The surface covered by this nanobody takes in a helix end leading into a proline-rich loop, a second loop bearing leucines and histidines, and a helix with an exposed tyrosine. The target is a carboxymuconolactone decarboxylase-like domain-containing protein from Actinomycetes, and the sequence shown may be one domain of it.

Target sequence: MNAEYARIPQIPQESTELLRRVVPPPNRPPLLYLAMAANPAVLRAYVEGPILGLHGLLHTGQLPADERELCILRVTARCRAEHEWGVHVAYFGKTSGLSSVQVAATVLGESVEQPWTPRQRAIVTVADAMVDLRELTDTELAEIDGVLSVATRTEIVAIAAQYLGISATCRALGLPPEPGAPRFPDAVSN

Starting nanobody: QVQLQESGGGLVQAGGSLRLSCAASGNINSNLQMGWYRQAPGKEREFVASINNDGDANYADSVKGRFTISRDNAKNTVYLQMNSLKPEDTAVYYCAVMINPLVFPGGIVAYWGQGTQVTVSS

A model of the two together, with the target as the first chain:
């Protein structure tokens, strides 16, 4: 998908009007929005949706920023959705409270020493089970029951499910990294 | 649901000052930016100023040095002090809550206020 502004006239007028309202000049729309804009109903669904939309759960939920972003970074890393992982590191890595070691560990996983508190480990366990589309084991449930309430787990599952979908979308559309967004860390090369 | 209520607009002579306020009600994530846009008749809405929760501010070039944005996090209220006003500052001023800081300087607008009219007479 080519996301250059020079191709905006190929975007339906309804999409152009929506983008102008939510991203007024001089700002440029995110590449994901530009990709969705070919279909105004799809763009509107992303912009106005109940979870990922501008007014949705991602921005109004009860998860602390570090836990929300840990879930998102782990799901996107496991799905190899570098575009979306990088966007979230750029936007929320500094303000979420996650350390650079923790951010890198979302990608490098078992290749590095695990930097998780018990609560963070539980979040990673849920995210990994979501990516694998599997049930939690009895051992995993014991870990989770001690540190995550049902209400918190429900929000984590909802966010993880949406970022599975976004990860698939970003990969299927071949979205390039946003300008200035971090890339996946590489444990074996420089 | 977030609702934004602007106040402080009005008629002022060139060279004068106004202070706009915008109070946000509802559940706002404290990491969101707040700010101001304006729209003159027949023109596109344009960015004026933004401020994050830490107090870092950004300004459009046309208002730098004349306008100052500030924020009271306890009240979820943002202020725009407008000094040395010019007739070209005449516009409806909209409060905004913004997400996605990679879209600089103002981000993606999640919520708009209803607007307050500022008229600068010569």
């Amino acid at each position: 998908m080519n996301a250059e502004y020079a191709r905006i006239p190929q975007i339906p007028q309804e999409s152009t009007e929506l983008l102008r309202r939510v991203v007024p000049p001089p700002n440029r729309p995110p590449l994901l929005y530009l990709a969705m804009a070919a279909n105004p109903a799809v763009l509107r669904a992303y912009v106005e949706g109940p979870i990922l939309g501008l007014h949705g759960l991602l921005h109004t939920g009860q998860l602390p920023a570090d836990e929300r972003e840990l879930c998102i970074l782990r799901v996107t890393a496991r799905c190899r959705a570098e575009h979306e992982w990088g966007v979230h590191v750029a936007y929320f890595g500094k303000t979420s409270g996650l350390s650079s070691v923790q951010v890198a560990a979302t990608v490098l996983g078992e290749s590095v020493e695990q930097p998780w508190t018990p609560r963070q480990r539980a979040i990673v366990t849920v995210a990994d089970a979501m990516v694998d589309l599997r049930e939690l084991t009895d051992t995993e449930l014991a870990e989770i029951d001690g540190v995550l309430s049902v209400a918190t787990r429900t929000e984590i599952v909802a966010i993880a499910a949406q970022y599975l979908g976004i990860s698939a979308t970003c990969r299927a559309l071949g979205l390039p990294p946003e300008p200035g967004a971090p890339r996946f860390p590489d444990a074996v090369s420089n | 649901q977030v609702q934004l209520q602007e106040s402080g607009g009005g008629l002022v002579q060139a060279g004068g000052s106004l202070r706009l306020s915008c109070a946000a009600s509802g559940n706002i994530n404290s990491n969101l930016q707040m700010g101001w846009y304006r729209q003159a008749p027949g023109k596109e809405r344009e960015f004026v100023a933004s401020i994050n929760n830490d107090g870092d501010a950004n300004y459009a070039d046309s208002v730098k040095g004349r306008f100052t944005i500030s924020r009271d996090n306890a009240k979820n209220t943002v202020y725009l002090q407008m000094n040395s006003l010019k007739p070209e500052d005449t516009a409806v001023y909209y409060c905004a809550v913004m997400i996605n800081p990679l879209v600089f300087p103002g981000g993606i607008v999640a919520y708009w206020g209803q607007g307050t009219q500022v008229t600068v007479s010569s």

Nothing here has been measured: all structures and effects on binding are model predictions. Numbering runs sequentially along each chain, not by an antibody scheme.

CDR3 supplies most of the starting interface. Binder N100, P101 and L102 gather around target Y91, I108 lies against target V22, V23, P30, Y33 and L54, and V109 pairs backbone to backbone with target V22. In the framework, E44 forms a salt bridge with target R20, while Y37 and W112 rest on target P24. Each candidate is made from the current lead, initially this design, and compared with it.

The first candidate, P105Y/A110S, replaces a CDR3 proline resting on target P26 and an alanine that touches target L54 and hydrogen-bonds through its backbone to target H55. It comes out level in the prediction and is not kept. S110 preserves the alanine's contacts, as a similarly small residue might, while Y105 only grazes target N27. The added ring appears to find little to pack against.

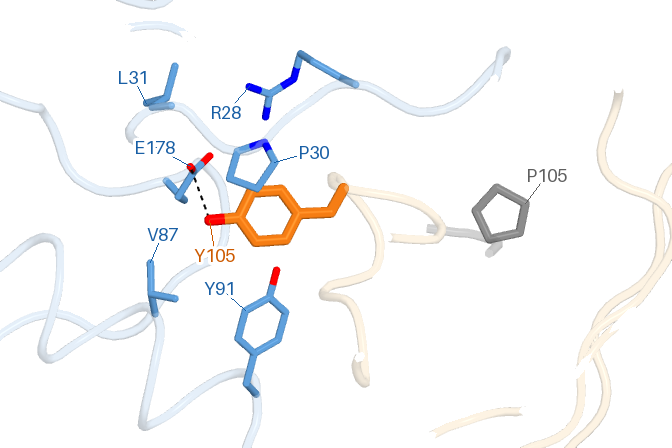
P105Y with target R28, P30, L31, V87, Y91 and E178, the old binder laid onto the new pose; in close-ups the old side chain is gray, the new one orange and the target's residues blue. The close-ups each come from a single predicted structure, whose polar contacts are dashed; only those that persist from model to model count as bonds in the text.

L102F/F104G changes a leucine that lies against target Y91 and bonds to it through the backbone, along with a phenylalanine that only brushes target N27. The pair comes out ahead in the prediction and becomes the current lead. F102 reaches target A90, E178 and A181, while G104 remains marginal. Binder V103 gains a backbone pairing with target R28, and G106 a backbone hydrogen bond to target N27. The larger ring may cover more surface while glycine lets the loop settle, but their contributions cannot be separated.

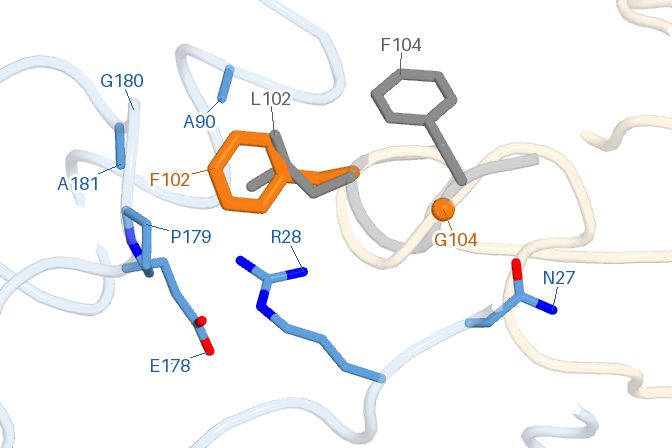
L102F/F104G with target N27, R28, A90 and E178 to A181.

In N100G/G107I, the outgoing asparagine contacts target Y91 by packing and a backbone hydrogen bond, and the glycine's backbone bonds to target N27. The prediction puts this candidate behind. G100 makes no lasting contact, and I107 merely skims target V22, V23 and N27. Binder F102 leaves target A90 and E178, and the binder's own N27, in CDR1, loses a hydrogen bond to the backbone of target T60. Either replacement could be unsettling the loop.

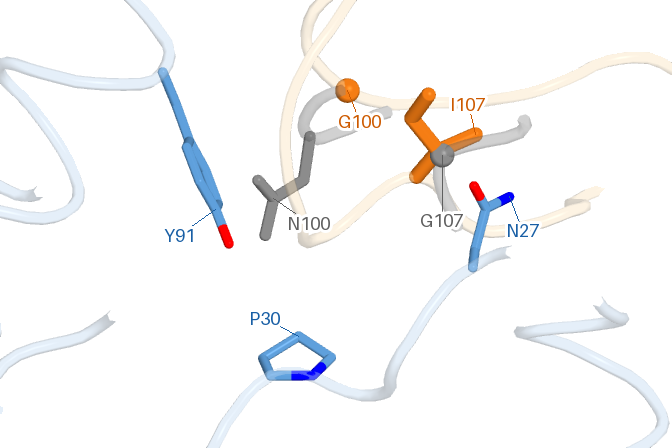
N100G/G107I with target N27, P30 and Y91.

N29S/G107L alters the same glycine and a CDR1 asparagine that rests on target H59. The result is about even in the prediction, so the current lead stays. S29 has no stable contact, L107 hardly reaches target N27, and the pose shifts. Binder F102 trades target A90 for L58 and H59, and N100 gains target F92, while the P101 contact with target Y91 and the CDR1 bond to target T60 disappear. Gains and losses may roughly cancel.

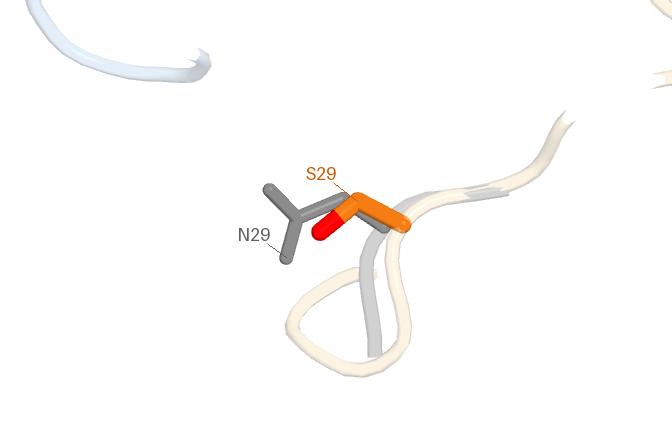
N29S, the old binder laid onto the new pose, with no target residue near enough to draw.

N29F/Y111F pairs another replacement of that asparagine with removal of the hydroxyl from a CDR3 tyrosine lying against target H55. This candidate comes out far behind in the prediction. F29 finds no consistent partner, and F111 lies on target L54 instead. The salt bridge from binder E44 to target R20 is lost, as are hydrogen bonds from binder Y37 to target N27 and from CDR1 to target T60. Such scattered losses suggest that the whole nanobody sits differently, though neither replacement can be singled out.

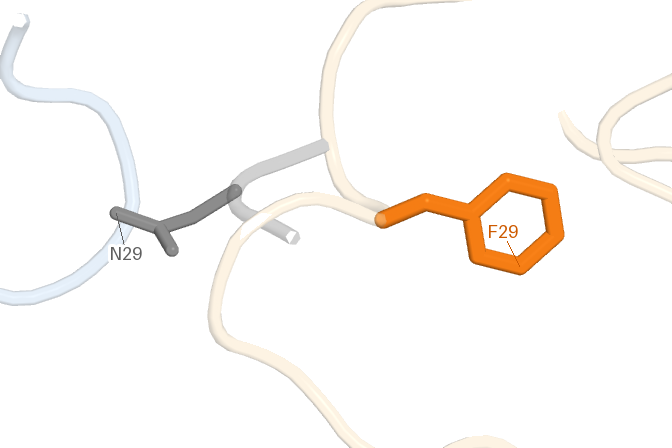
N29F, the old binder laid onto the new pose, with no target residue within drawing range.

P105I/G107Y enlarges a proline that now only grazes target P26 and N27, and the glycine bonded to target N27. In the prediction it falls far behind. I105 meets target R28 and Y107 keeps the backbone bond, but binder V103 no longer pairs with target R28, P101 leaves target Y91, and the bond to target T60 goes. The added bulk, or the loss of the backbone shapes that proline and glycine favor, may distort the turn.

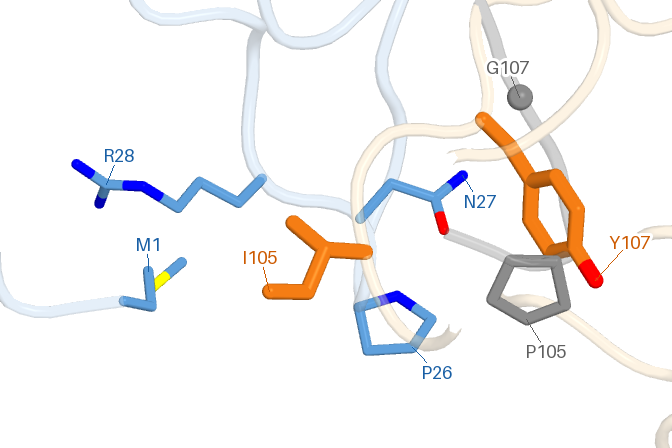
P105I/G107Y with target M1, P26, N27 and R28.

Y111P changes only the tyrosine resting on target H55. It comes out far behind in the prediction, and the model cannot place the nanobody with confidence. Proline removes both the aromatic ring and the backbone NH, so lost packing and a disturbed CDR3 base are both plausible causes.

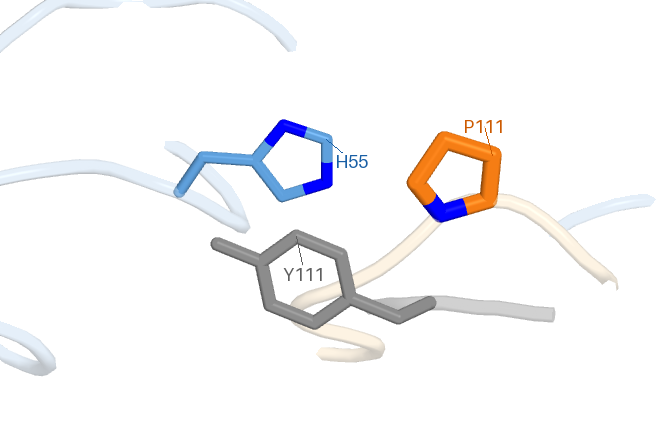
Y111P with target H55, the variant laid onto the earlier design's pose.

G104L/A110P replaces a glycine in slight contact with target N27 and the alanine that meets target L54 and H55. The prediction leaves the pair far behind, with no reliable pose from which to read contacts. Since serine was tolerated at 110 in another pair, proline's constrained backbone is a suspect, although leucine at 104 could also hinder the turn.

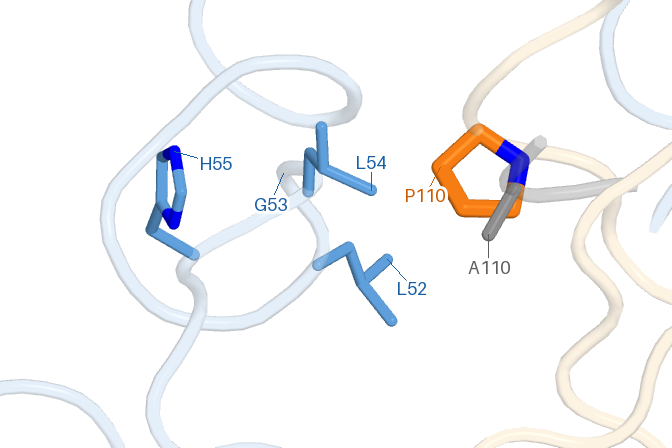
A110P with target L52, G53, L54 and H55.

D54E lengthens a binder CDR2 aspartate that has no regular contact with the target. It comes out essentially level in the prediction and is set aside. The glutamate also stays free of the target, although binder N31 gains a hydrogen bond to target T95. Keeping the same charge outside the interface would be expected to matter little.

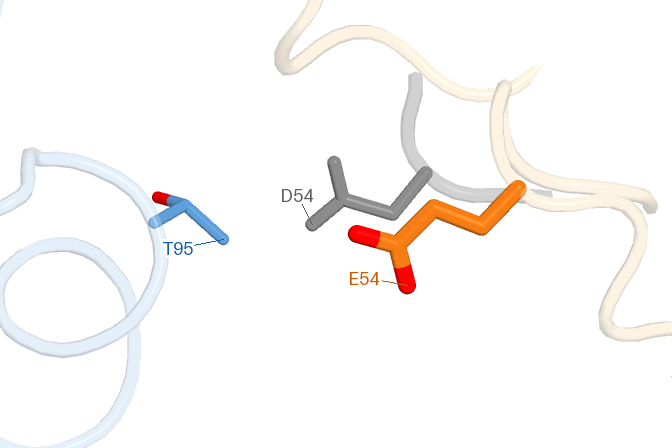
D54E with target T95.

G106D replaces a CDR3 glycine whose backbone hydrogen-bonds to target N27. This single replacement lands behind in the prediction. D106 loses that bond and only brushes target N27 and Y91. Binder F102 comes away from target A90 and A181, and the bond to target T60 is lost. The turn probably needs glycine's small size or backbone freedom, and the new charge finds no evident partner.

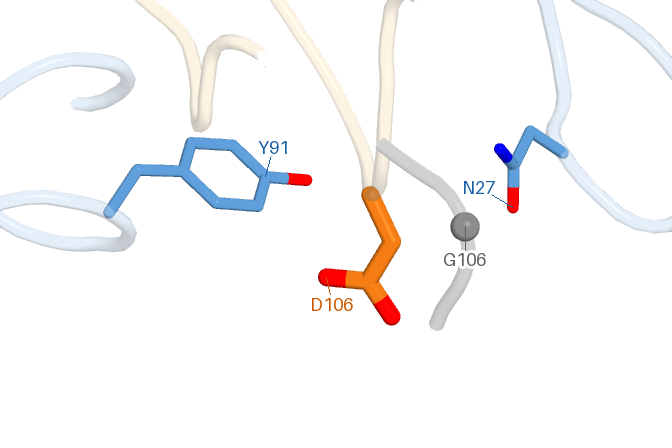
G106D with target N27 and Y91, the old binder laid onto the new pose.

V109K/Y111G changes the valine that pairs with the backbone of target V22 and rests on target P24, together with the tyrosine at target H55. Here the candidate comes out far behind in the prediction, and its placement is uncertain. Lysine brings charge to a nonpolar contact and glycine removes a ring, so either could plausibly loosen this end of CDR3.

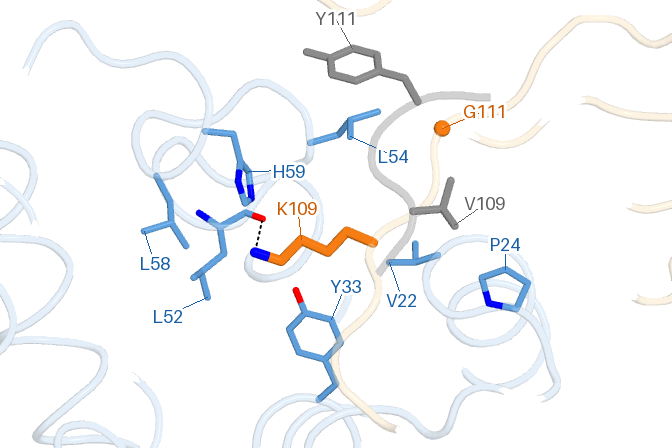
V109K/Y111G with target V22, P24, Y33, L52, L54, L58 and H59.

V103T puts a hydroxyl in place of a methyl on a valine that pairs with the backbone of target R28 and lies against target P30. It comes out ahead in the prediction and is carried forward. T103 only grazes target N27, and binder I108 gains packing on target L54. Meanwhile, binder N100 loses its packing on target Y91, and the bonds from binder Y37 to target N27 and from CDR1 to target T60 vanish. These contacts do not explain the gain.

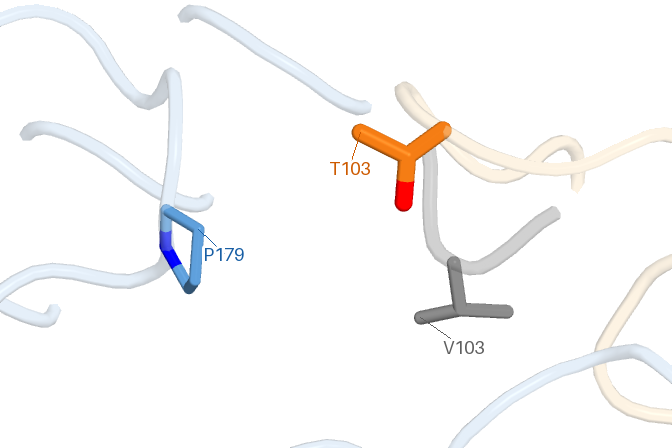
V103T with target P179, the old binder laid onto the new pose.

L32Y/G107F introduces aromatic rings at a CDR1 leucine just reaching target H59 and a glycine that now only skims target V22, V23, P24 and N27. Against the current lead, it comes out behind in the prediction. Y32 rests on target H59 and bonds to the backbone of target L54, and binder T103 gains target E178, while F107 remains as peripheral as the glycine. The added contacts leave the decline unexplained.

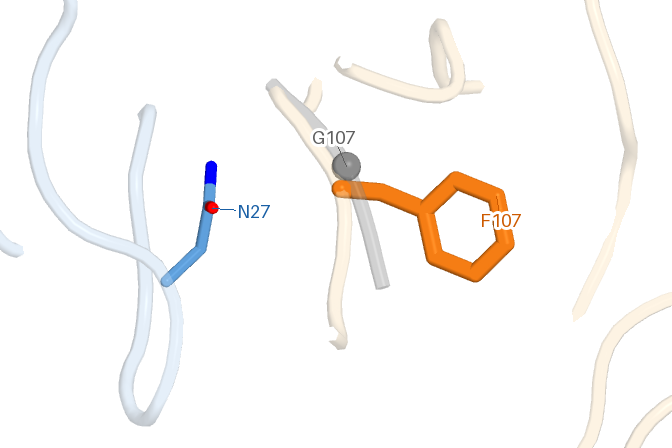
G107F with target N27.

P101G/A110L replaces a proline in faint contact with target N27 and Y91, and the alanine at target L54 and H55. The prediction places it ahead, making it the current lead. G101 remains marginal, while L110 lies against target H59. Binder I99 moves from target H59 to F92, I108 exchanges target V23 and P30 for Y91, and Y111 gains a hydrogen bond to target H59. A freer loop and a larger nonpolar side chain may together allow this repacking, but neither is tested alone.

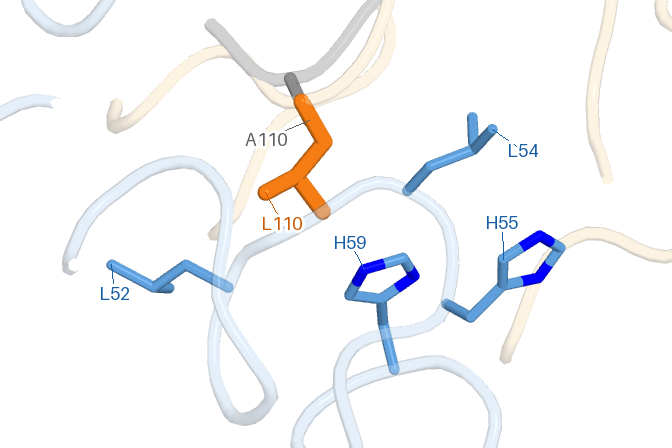
A110L with target L52, L54, H55 and H59.

I99L/P105A changes the isoleucine now seated on target Y91 and F92 and the proline resting on target P26. The pair comes out far behind in the prediction. L99 only brushes target L52, L58 and F92, and A105 forms a backbone bond to target N27 while binder G104 loses its own. Binder F102 slips from target A90 and A181 to P30 and V87. Leucine's different branching may fit the aromatic patch less well, with the proline's removal possibly adding to the rearrangement.

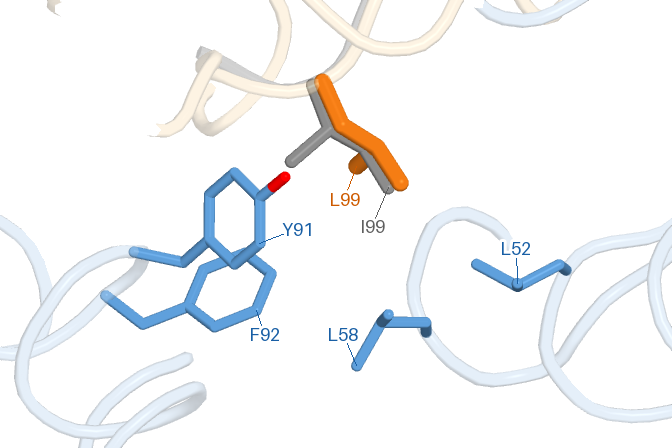
I99L with target L52, L58, Y91 and F92.

The best design overall carries P101G/L102F/V103T/F104G/A110L. It comes out far ahead of the starting nanobody in the prediction, with a confidently modelled interface.

Final nanobody: QVQLQESGGGLVQAGGSLRLSCAASGNINSNLQMGWYRQAPGKEREFVASINNDGDANYADSVKGRFTISRDNAKNTVYLQMNSLKPEDTAVYYCAVMINGFTGPGGIVLYWGQGTQVTVSS

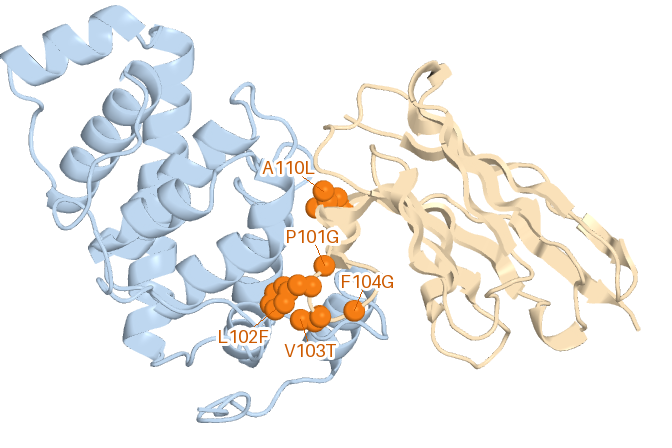
The whole final complex, with the target pale blue, the binder pale orange and side chains that differ from the start as orange spheres.

For this target, the predictions favor a CDR3 that combines nonpolar packing with a compact turn. The best design places isoleucines at binder 99 and 108 against target Y91 and its aromatic partners F92 and Y33, and phenylalanine at 102 across target A90, Y91, E178 and A181. Leucine at 110 and tyrosine at 111 meet target H59, with the tyrosine also engaging target L54. In the turn, threonine is preferred to valine at 103 and ends up bonded to the backbone of target R28. Glycines at 104 and 106 offer their backbones to target N27, and P105 rests on target P26. Binder V109 pairs with target V22, while framework Y37, E44, F47 and W112 hold the target stretch from R20 to P26.

The clearest things to avoid, each predicted to be harmful on its own, are aspartate at binder 106 and proline at 111. Evidence from paired replacements is less certain, but every candidate lacking Y111 falls far behind, and none that enlarges G107 or replaces P105 comes out ahead. The predictions therefore favor keeping those residues, and caution against leucine at 99 or 104, lysine at 109 and proline at 110.